The surface this antibody Fv covers, on the FKBP-type PPIase domain of Helicobacter pylori trigger factor, is a hollow rich in phenylalanine, rimmed by loops with exposed backbone and charged side chains. Every structure here was computed, and each effect on binding reflects a model's assessment of the interface rather than a measurement.

Target sequence: DDKLTIDFEGFIDNAPFEGGKAENFNLILGSKQMLEDFEKALLGMQAGEEKEFPLTFPSKYHAEHLAGKEAFFKVKLHQIQAREML

Starting Fv: VH: QVQLKQSGPGLVQPSQSLSITCTVSGFSLRNYDIHWVRQSPGKGLEWLGVIGVLGTTTYNTPFTSRLSINKDNSKSQVFFKMNSLQSNDTAIYYCARMPVMRPPAFDYWGQGTLVTVSA VL: DILLTQSPVILSVSPGERVSFSCRASQSVDDYLHWYQQRTNGSPRLLIKYADVLEDGIPSRFSGSGSGTDFTLSINSVESEDIADYYCQQAEDKPYTFGAGTKLELK

The predicted pose of the binder on its target:
């Protein structure tokens, strides 16, 4: 349920791919905004941390040019905002 | 601010061609697929096709022989062309965007272009 | 093509009532089922994605549930601004398909 503010860039065959980059992207964990494996890779990161991780797109994927492709992502976590209860 | 602005309404004679330009702002065509959907009284909302971030197109089967979608990333424009229109092609035509890295849903739509094919 | 059947065709309710919209798919679409609102003379507006994820900027009175073939959109307390047509759409397989819609009106 935490809200993360991240930069990310994805690569296939060591080249960036179209549609795979964002800056100051707000991601709510558990919201299905990104692939499950992408969200899992961010677990345990701290603000200010950078991480690289592999990601294989599902063989059935709406962006057909990415389907089944092996990529890796570079992510920088800027901020973590916990969900607060009143 | 994300916008998809479509060319104005059209009256089309039978057997003629329809052309609609979808001009986008607030995002890059290099990062989003652009889909086309029409809405008619007879068939409701009907998916027509898509042009992807790499320029590859996929068309719904009934339209493959007469639909052409192209784009110009530098002008932020997507061009929809459909040939051989008949009266049952009367509909509101929409362009809509779909993210590549996000869930496959149409998060922003154009305002629609009413196309009337005279009987 | 995957057929989406929405029911009922029309919902007539008073402000503040809870309403539910049904969408049934002819085959499993897993959770690739989205809901849109369309007001008179407006374009469709994404409300719910992946069956149960609320789109940013959509009021919390809207919610979605279901997976596979049976899906529900709910408004827990209808407001006058909710008068619109509501559509489900599947994105499991191309061609993407939509239901025929449910009209929400106030009594």
């Amino acid at each position: 349920d935490d809200k993360l503010t991240i930069d990310f860039e994805g690569f296939i065959d060591n080249a960036p791919f179209e549609g795979g980059k964002a800056e100051n992207f707000n991601l709510i964990l558990g919201s299905k905004q990104m692939l499950e494996d992408f969200e899992k890779a961010l677990l345990g990161m701290q603000a200010g941390e950078e991480k690289e991780f592999p990601l294989t797109f599902p063989s059935k994927y709406h962006a057909e040019h990415l389907a089944g492709k092996e990529a890796f992502f570079k992510v920088k976590l800027h901020q973590i905002q916990a969900r607060e209860m009143l | 601010q994300v916008q998809l602005k479509q060319s104005g309404p059209g009256l089309v004679q039978p057997s003629q061609s329809l052309s609609i330009t979808c001009t986008v702002s607030g995002f890059s065509l290099r990062n989003y697929d652009i889909h086309w959907v029409r809405q008619s009284p007879g068939k409701g909302l009907e998916w027509l096709g898509v042009i992807g971030v790499l320029g590859t197109t996929t068309y719904n089967t009934p339209f493959t022989s007469r639909l052409s979608i192209n784009k110009d990333n530098s002008k932020s424009q997507v061009f929809f062309k459909m040939n051989s229109l008949q009266s049952n092609d009367t509909a509101i035509y929409y362009c809509a965007r779909m993210p590549v890295m996000r869930p496959p849903a149409f998060d922003y739509w154009g305002q629609g272009t009413l196309v009337t094919v005279s009987a | 093509d995957i057929l989406l059947t929405q029911s009922p065709v029309i919902l007539s309710v008073s402000p503040g009532e809870r309403v539910s919209f049904s969408c049934r798919a002819s085959q499993s679409v897993d959770d690739y089922l989205h809901w849109y609102q369309q007001r008179t003379n407006g374009s469709p507006r994404l409300l719910i994605k992946y069956a149960d994820v609320l789109e940013d900027g959509i009021p919390s009175r809207f919610s979605g549930s279901g997976s596979g073939t049976d899906f529900t959109l709910s408004i827990n307390s209808v407001e006058s601004e909710d008068i619109a047509d509501y559509y489900c759409q599947q994105a499991e397989d191309k061609p993407y398909t939509f239901g025929a819609g449910t009209k929400l009106e106030l009594k």

Numbering is sequential along each chain, not by an antibody scheme. At the start, heavy-chain M101 in CDR-H3 sat among target F17, M34, F57 and F73. CDR-H1 and CDR-H2 covered target E18 and G19, while light-chain carboxylates paired with target K32 and K60. Each step mutated the template, meaning the best design so far.

## Step 1: light-chain D52S

Under light-chain D52S, the interface was predicted to become neither stronger nor weaker. This CDR-L2 position lost its salt bridge to target K32, which suggests the pair contributed little. The mutation was not kept.

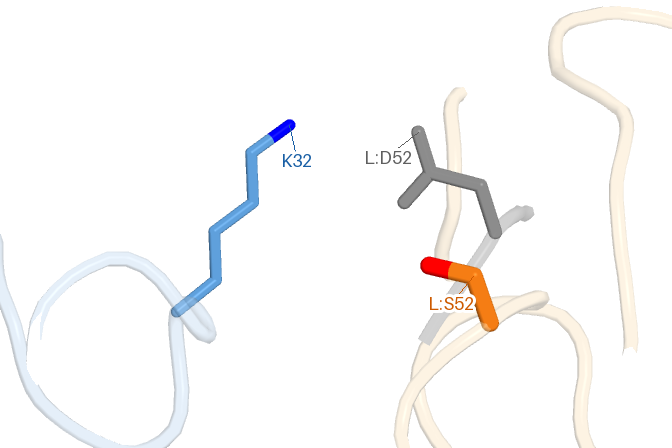
Light-chain D52S beside target K32, with the old side chain gray, the new one orange and the target blue. Only one of the repeated predictions is pictured each time, with dashes for its possible hydrogen bonds; a bond that most other predictions lack is treated as absent in the text.

## Step 2: heavy-chain P103S

Predicted affinity after heavy-chain P103S stood about level with the template's. In CDR-H3, packing against target Q33 gave way to a hydrogen bond with the target K32 backbone, apparently an even trade. Proline stayed.

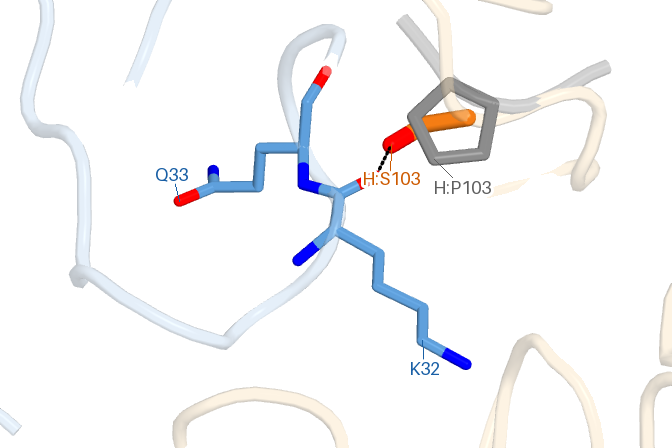
Heavy-chain P103S with target K32 and Q33.

## Step 3: heavy-chain A105I

Heavy-chain A105I was expected to leave the Fv about as able to bind. Neither side chain held onto the target. Nearby, heavy-chain M101 reached target F38 while CDR-H3 lost backbone hydrogen bonds to target H62, changes that may have cancelled out. The template was unchanged.

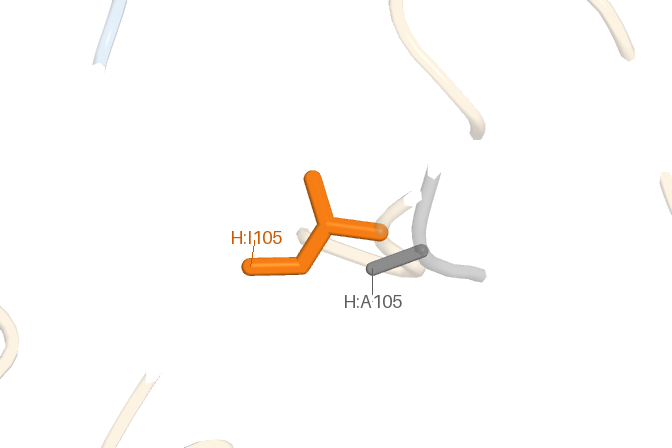
Heavy-chain A105I, with no target residue near enough to draw.

## Step 4: heavy-chain V100S/light-chain K94V

The heavy-chain V100S/light-chain K94V variant was modelled as engaging the target less strongly than the template. The original valine had rested on target G19, and the CDR-L3 lysine had paired with target E64. The variant could not be placed reliably, so its contacts offered no explanation, and it was dropped.

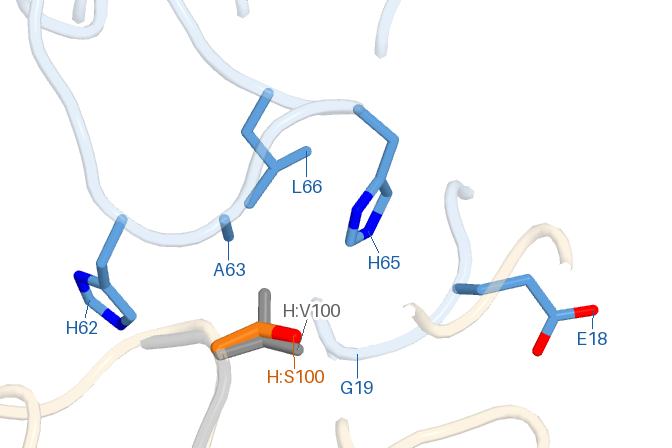
Heavy-chain V100S with target G19, H62, A63 and neighbours.

## Step 5: heavy-chain P99F

The predicted change in binding for heavy-chain P99F was a large increase. Proline had offered a backbone hydrogen bond to target H62, whereas phenylalanine lay against target F25 and M34, a greasy patch well suited to an aromatic ring.

Heavy-chain M101 also gained a backbone-to-backbone hydrogen bond with target L35, and heavy-chain N31 bonded to the target K21 backbone. The ring probably helped seat the whole loop. This became the template.

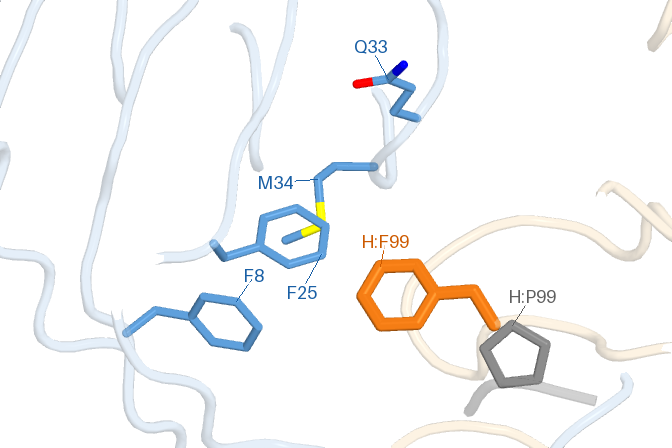
Heavy-chain P99F with target F8, F25, Q33 and M34.

## Step 6: heavy-chain P104A

Modelling said heavy-chain P104A weakened the interface. Alanine gave up proline's contact with target H62, and heavy-chain M101 lost its bond to target L35. Proline may have been bracing this version of CDR-H3, and it was retained.

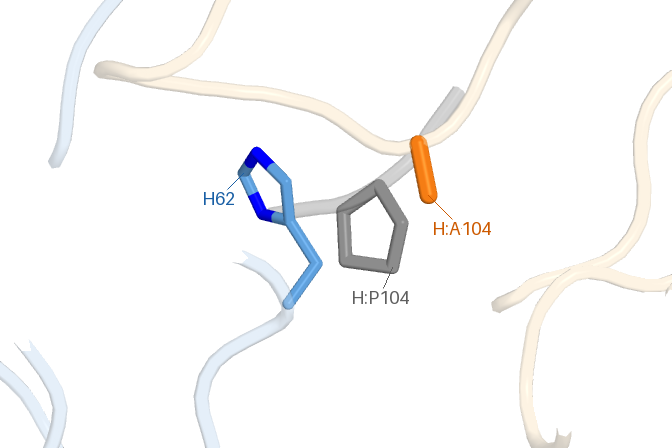
Heavy-chain P104A beside target H62.

## Step 7: heavy-chain D33G/light-chain Y50R/E92D

Under heavy-chain D33G and light-chain Y50R/E92D, the predicted interface became far weaker. Arginine replaced a tyrosine lying against target K32, bringing positive charges together. The shorter aspartate preserved the salt bridge to target K60, while glycine removed a glancing contact with target H62. Repulsion is a plausible cause, but no mutation was isolated, and all were discarded.

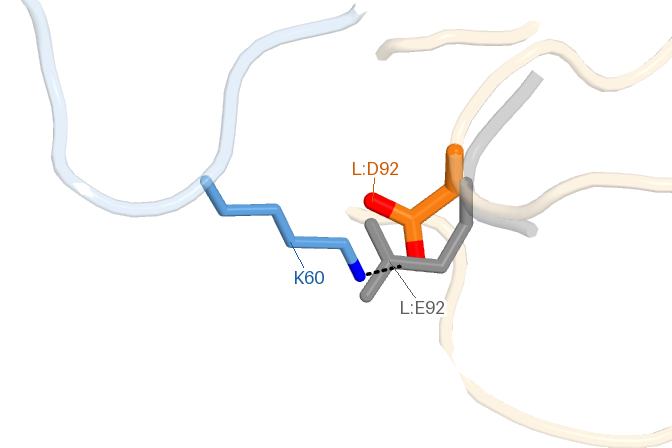
Light-chain E92D beside target K60.

## Step 8: light-chain A91S

Computed affinity after light-chain A91S fell far below the template's. Neither residue at this CDR-L3 position made lasting target contact, yet heavy-chain M101 lost its bond to target L35 and its packing with target F38. The hydroxyl may have disturbed CDR-H3 indirectly. Alanine stayed.

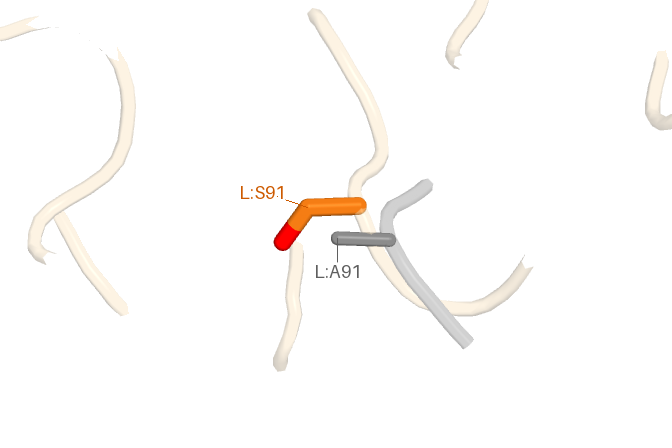
Light-chain A91S, with no target residue near enough to draw.

## Step 9: heavy-chain T57I/F99E/light-chain Y32D

Heavy-chain T57I/F99E with light-chain Y32D was predicted to leave the Fv far less able to bind. No dependable binding geometry emerged. Of the replaced residues, only heavy-chain F99 had consistently touched the target, making its loss a suspect, though this step could not separate the mutations. None was kept.

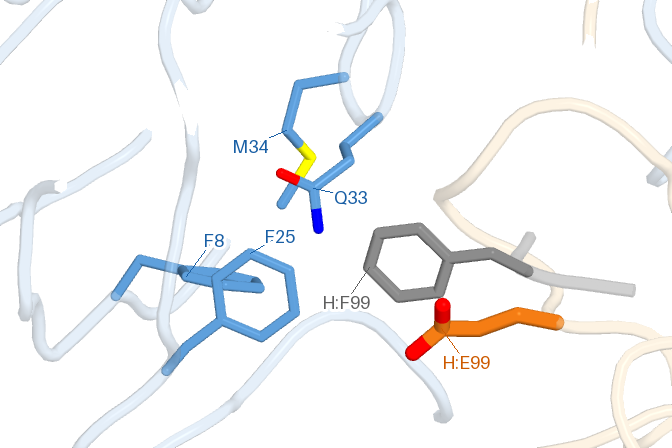
Heavy-chain F99E with target F8, F25, Q33 and M34.

## Step 10: heavy-chain R30H/V100H

The heavy-chain R30H/V100H variant engaged the target far less strongly in the model. In CDR-H1, a salt bridge to target E18 became a hydrogen bond. In CDR-H3, histidine lacked valine's packing against target G19 and A63, and the loop's bond to target L35 disappeared. Either mutation could have been responsible, and both were dropped.

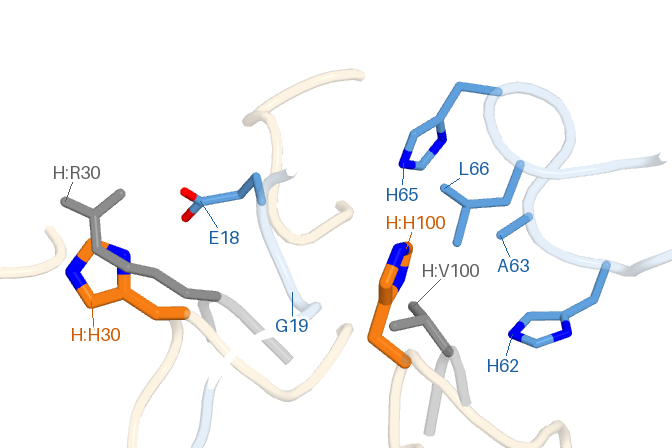
Heavy-chain R30H/V100H with target E18, G19, H62, A63 and neighbours.

## Step 11: heavy-chain R102V/light-chain V53G

For heavy-chain R102V/light-chain V53G, the computed result was a large decrease in binding. The new valine still touched target Q33 and M34, but the position's backbone hydrogen bonds to target Y61 and H62 were gone. Glycine removed a CDR-L2 contact with target K32. Both losses may have mattered, and the template stood.

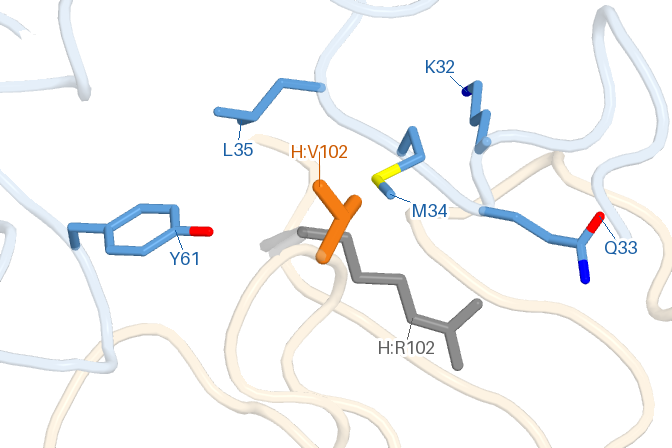
Heavy-chain R102V with target Q33, M34, Y61 and neighbours.

## Step 12: heavy-chain F99E

The model indicated that heavy-chain F99E alone greatly weakened the interface. Packing against target F25 and M34 vanished, leaving a backbone hydrogen bond to target H62, and the Fv shifted. A carboxylate is costly to bury and probably could not substitute for the ring on this nonpolar patch. Phenylalanine stayed.

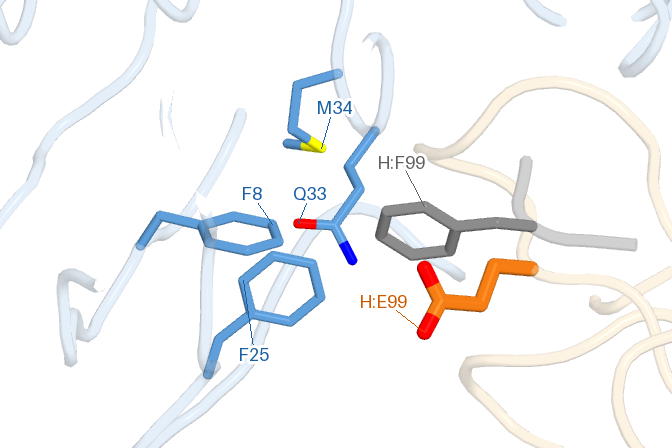
Heavy-chain F99E with target F8, F25, Q33 and M34.

## Step 13: heavy-chain G52D/M98I

Under heavy-chain G52D/M98I, the interface was predicted to become stronger. The CDR-H2 aspartate, like glycine, found no regular target partner, and isoleucine only grazed target H62, where methionine had packed. Heavy-chain F99 gained a backbone hydrogen bond to that histidine, but packing was lost elsewhere, so the contacts do not clearly explain the gain. Both mutations entered the template.

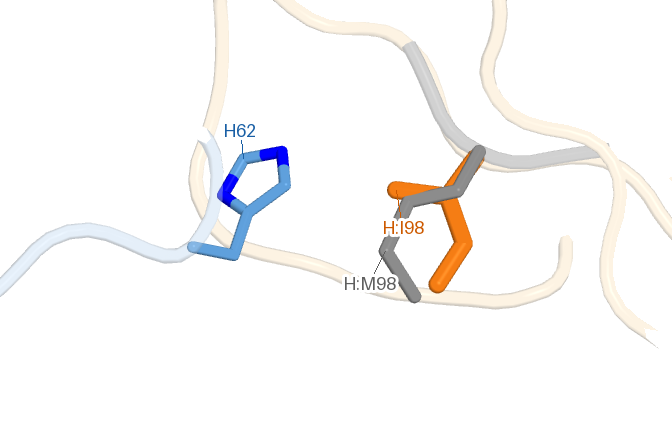
Heavy-chain M98I beside target H62.

## Step 14: heavy-chain V100Y/light-chain D56Y

Predicted affinity after heavy-chain V100Y/light-chain D56Y stood far below the template's. The heavy-chain tyrosine spread across target G19, A63, H65 and L66, and the light-chain one met target I28. However, backbone hydrogen bonds from heavy-chain R30, F99 and M101 to target G19, H62 and L35, respectively, were lost. Added bulk may have unseated the loops. The pair was rejected.

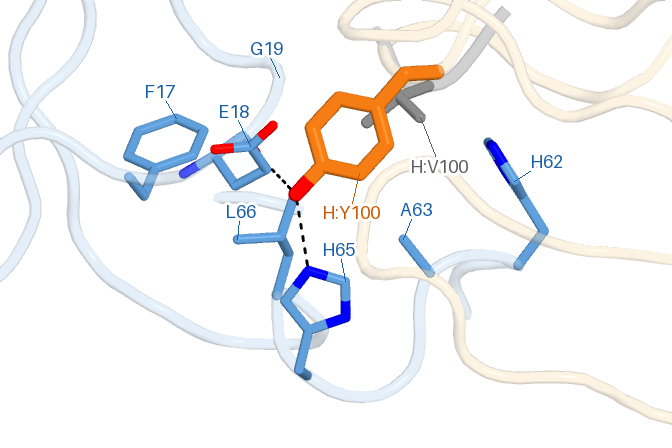
Heavy-chain V100Y with target G19, A63, H65, L66 and neighbours.

## Step 15: heavy-chain F106I

Heavy-chain F106I was expected to leave binding essentially as it was. Neither residue at this position, at the base of CDR-H3, maintained a target contact. The mutation was not carried forward.

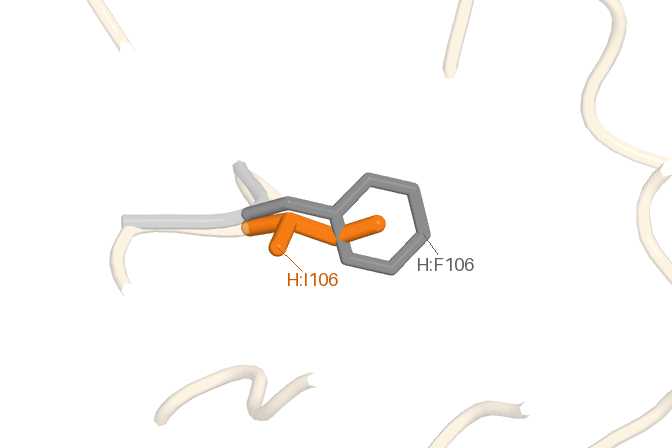
Heavy-chain F106I, with no target residue near enough to draw.

## Step 16: heavy-chain R102T/P104A/A105V

The heavy-chain R102T/P104A/A105V variant was modelled as engaging the target more strongly than the template. Threonine gave up target Q33 but kept target M34 and, unlike valine in step 11, the backbone bonds to target Y61 and H62. Heavy-chain V105 stayed off the target.

Heavy-chain A104 now lay against target H62, which it had not done in step 6, so its effect seems to depend on the surrounding sequence. No single mutation can take the credit, and all three joined the template.

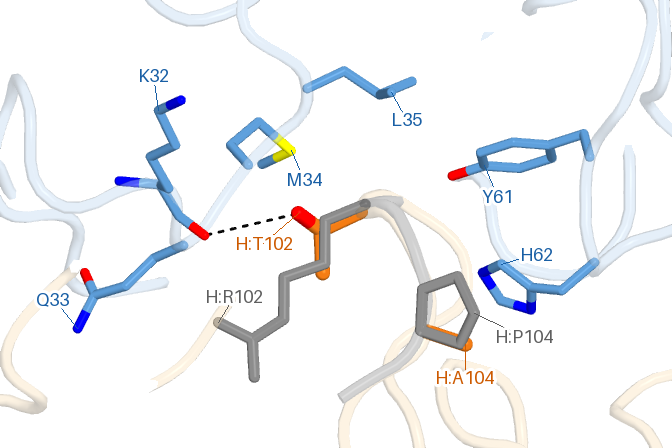
Heavy-chain R102T/P104A with target M34, Y61, H62 and neighbours.

## Step 17: heavy-chain N31Q/V53R/F99Y

The predicted change for heavy-chain N31Q/V53R/F99Y was a large drop in binding. Glutamine lost the hydrogen bond to target G19, although arginine added contacts with target L66 and the target E18 backbone. Tyrosine kept target F25 but lost target M34, and CDR-H3's bond to target L35 broke. Its hydroxyl may suit that patch poorly, but it was not tested alone. The set was discarded.

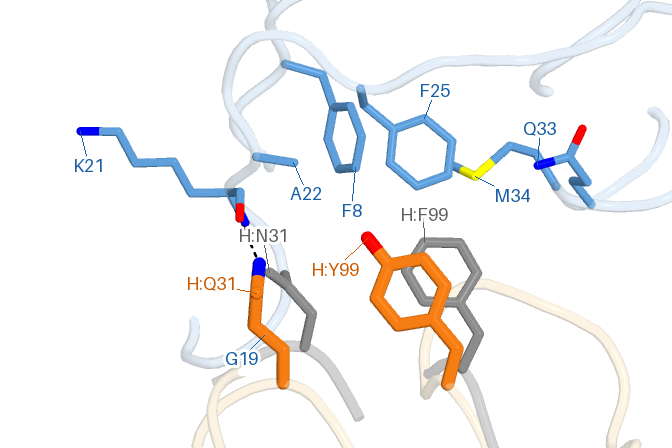
Heavy-chain N31Q/F99Y with target G19, K21, F25, M34 and neighbours.

## What this target wants

The best design came from step 16 and was predicted to bind far better than the start. It carried heavy-chain G52D/M98I/P99F/R102T/P104A/A105V and the original light chain.

Final Fv: VH: QVQLKQSGPGLVQPSQSLSITCTVSGFSLRNYDIHWVRQSPGKGLEWLGVIDVLGTTTYNTPFTSRLSINKDNSKSQVFFKMNSLQSNDTAIYYCARIFVMTPAVFDYWGQGTLVTVSA VL: DILLTQSPVILSVSPGERVSFSCRASQSVDDYLHWYQQRTNGSPRLLIKYADVLEDGIPSRFSGSGSGTDFTLSINSVESEDIADYYCQQAEDKPYTFGAGTKLELK

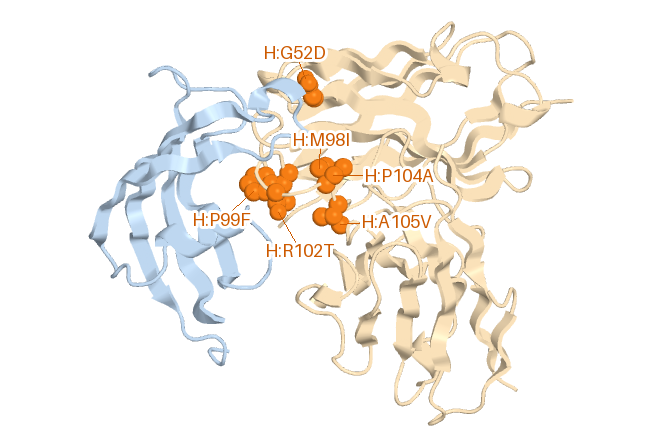
The final complex, with the target pale blue, the binder pale orange and side chains that differ from the start as orange spheres.

The predictions favored a hydrophobic centre: phenylalanine at heavy-chain 99 against target F25 and M34, and heavy-chain M101, never itself mutated, among target M34, F38, F57 and F73. That methionine's backbone bond to target L35 appears to mark a well-seated loop, since after step 5 it was missing from every lower-ranked variant that could be placed.

Around that centre, they favored a compact valine at heavy-chain 100 and a residue at heavy-chain 102, such as threonine, that preserved backbone bonds to target Y61 and H62. At the rim, heavy-chain R30 and N31 hydrogen-bonded to the target backbone, light-chain Y50 and V53 cradled target K32, and acidic light-chain E92 and D93 paired with target K60.

They disfavored glutamate at heavy-chain 99 and serine at light-chain 91. Less certainly, because these came in combinations, they also disfavored tyrosine at heavy-chain 99, polar or bulky residues at heavy-chain 100, and arginine at light-chain 50. Extra side-chain contact did not appear to pay when it came at the cost of the loops' backbone pairing with the target.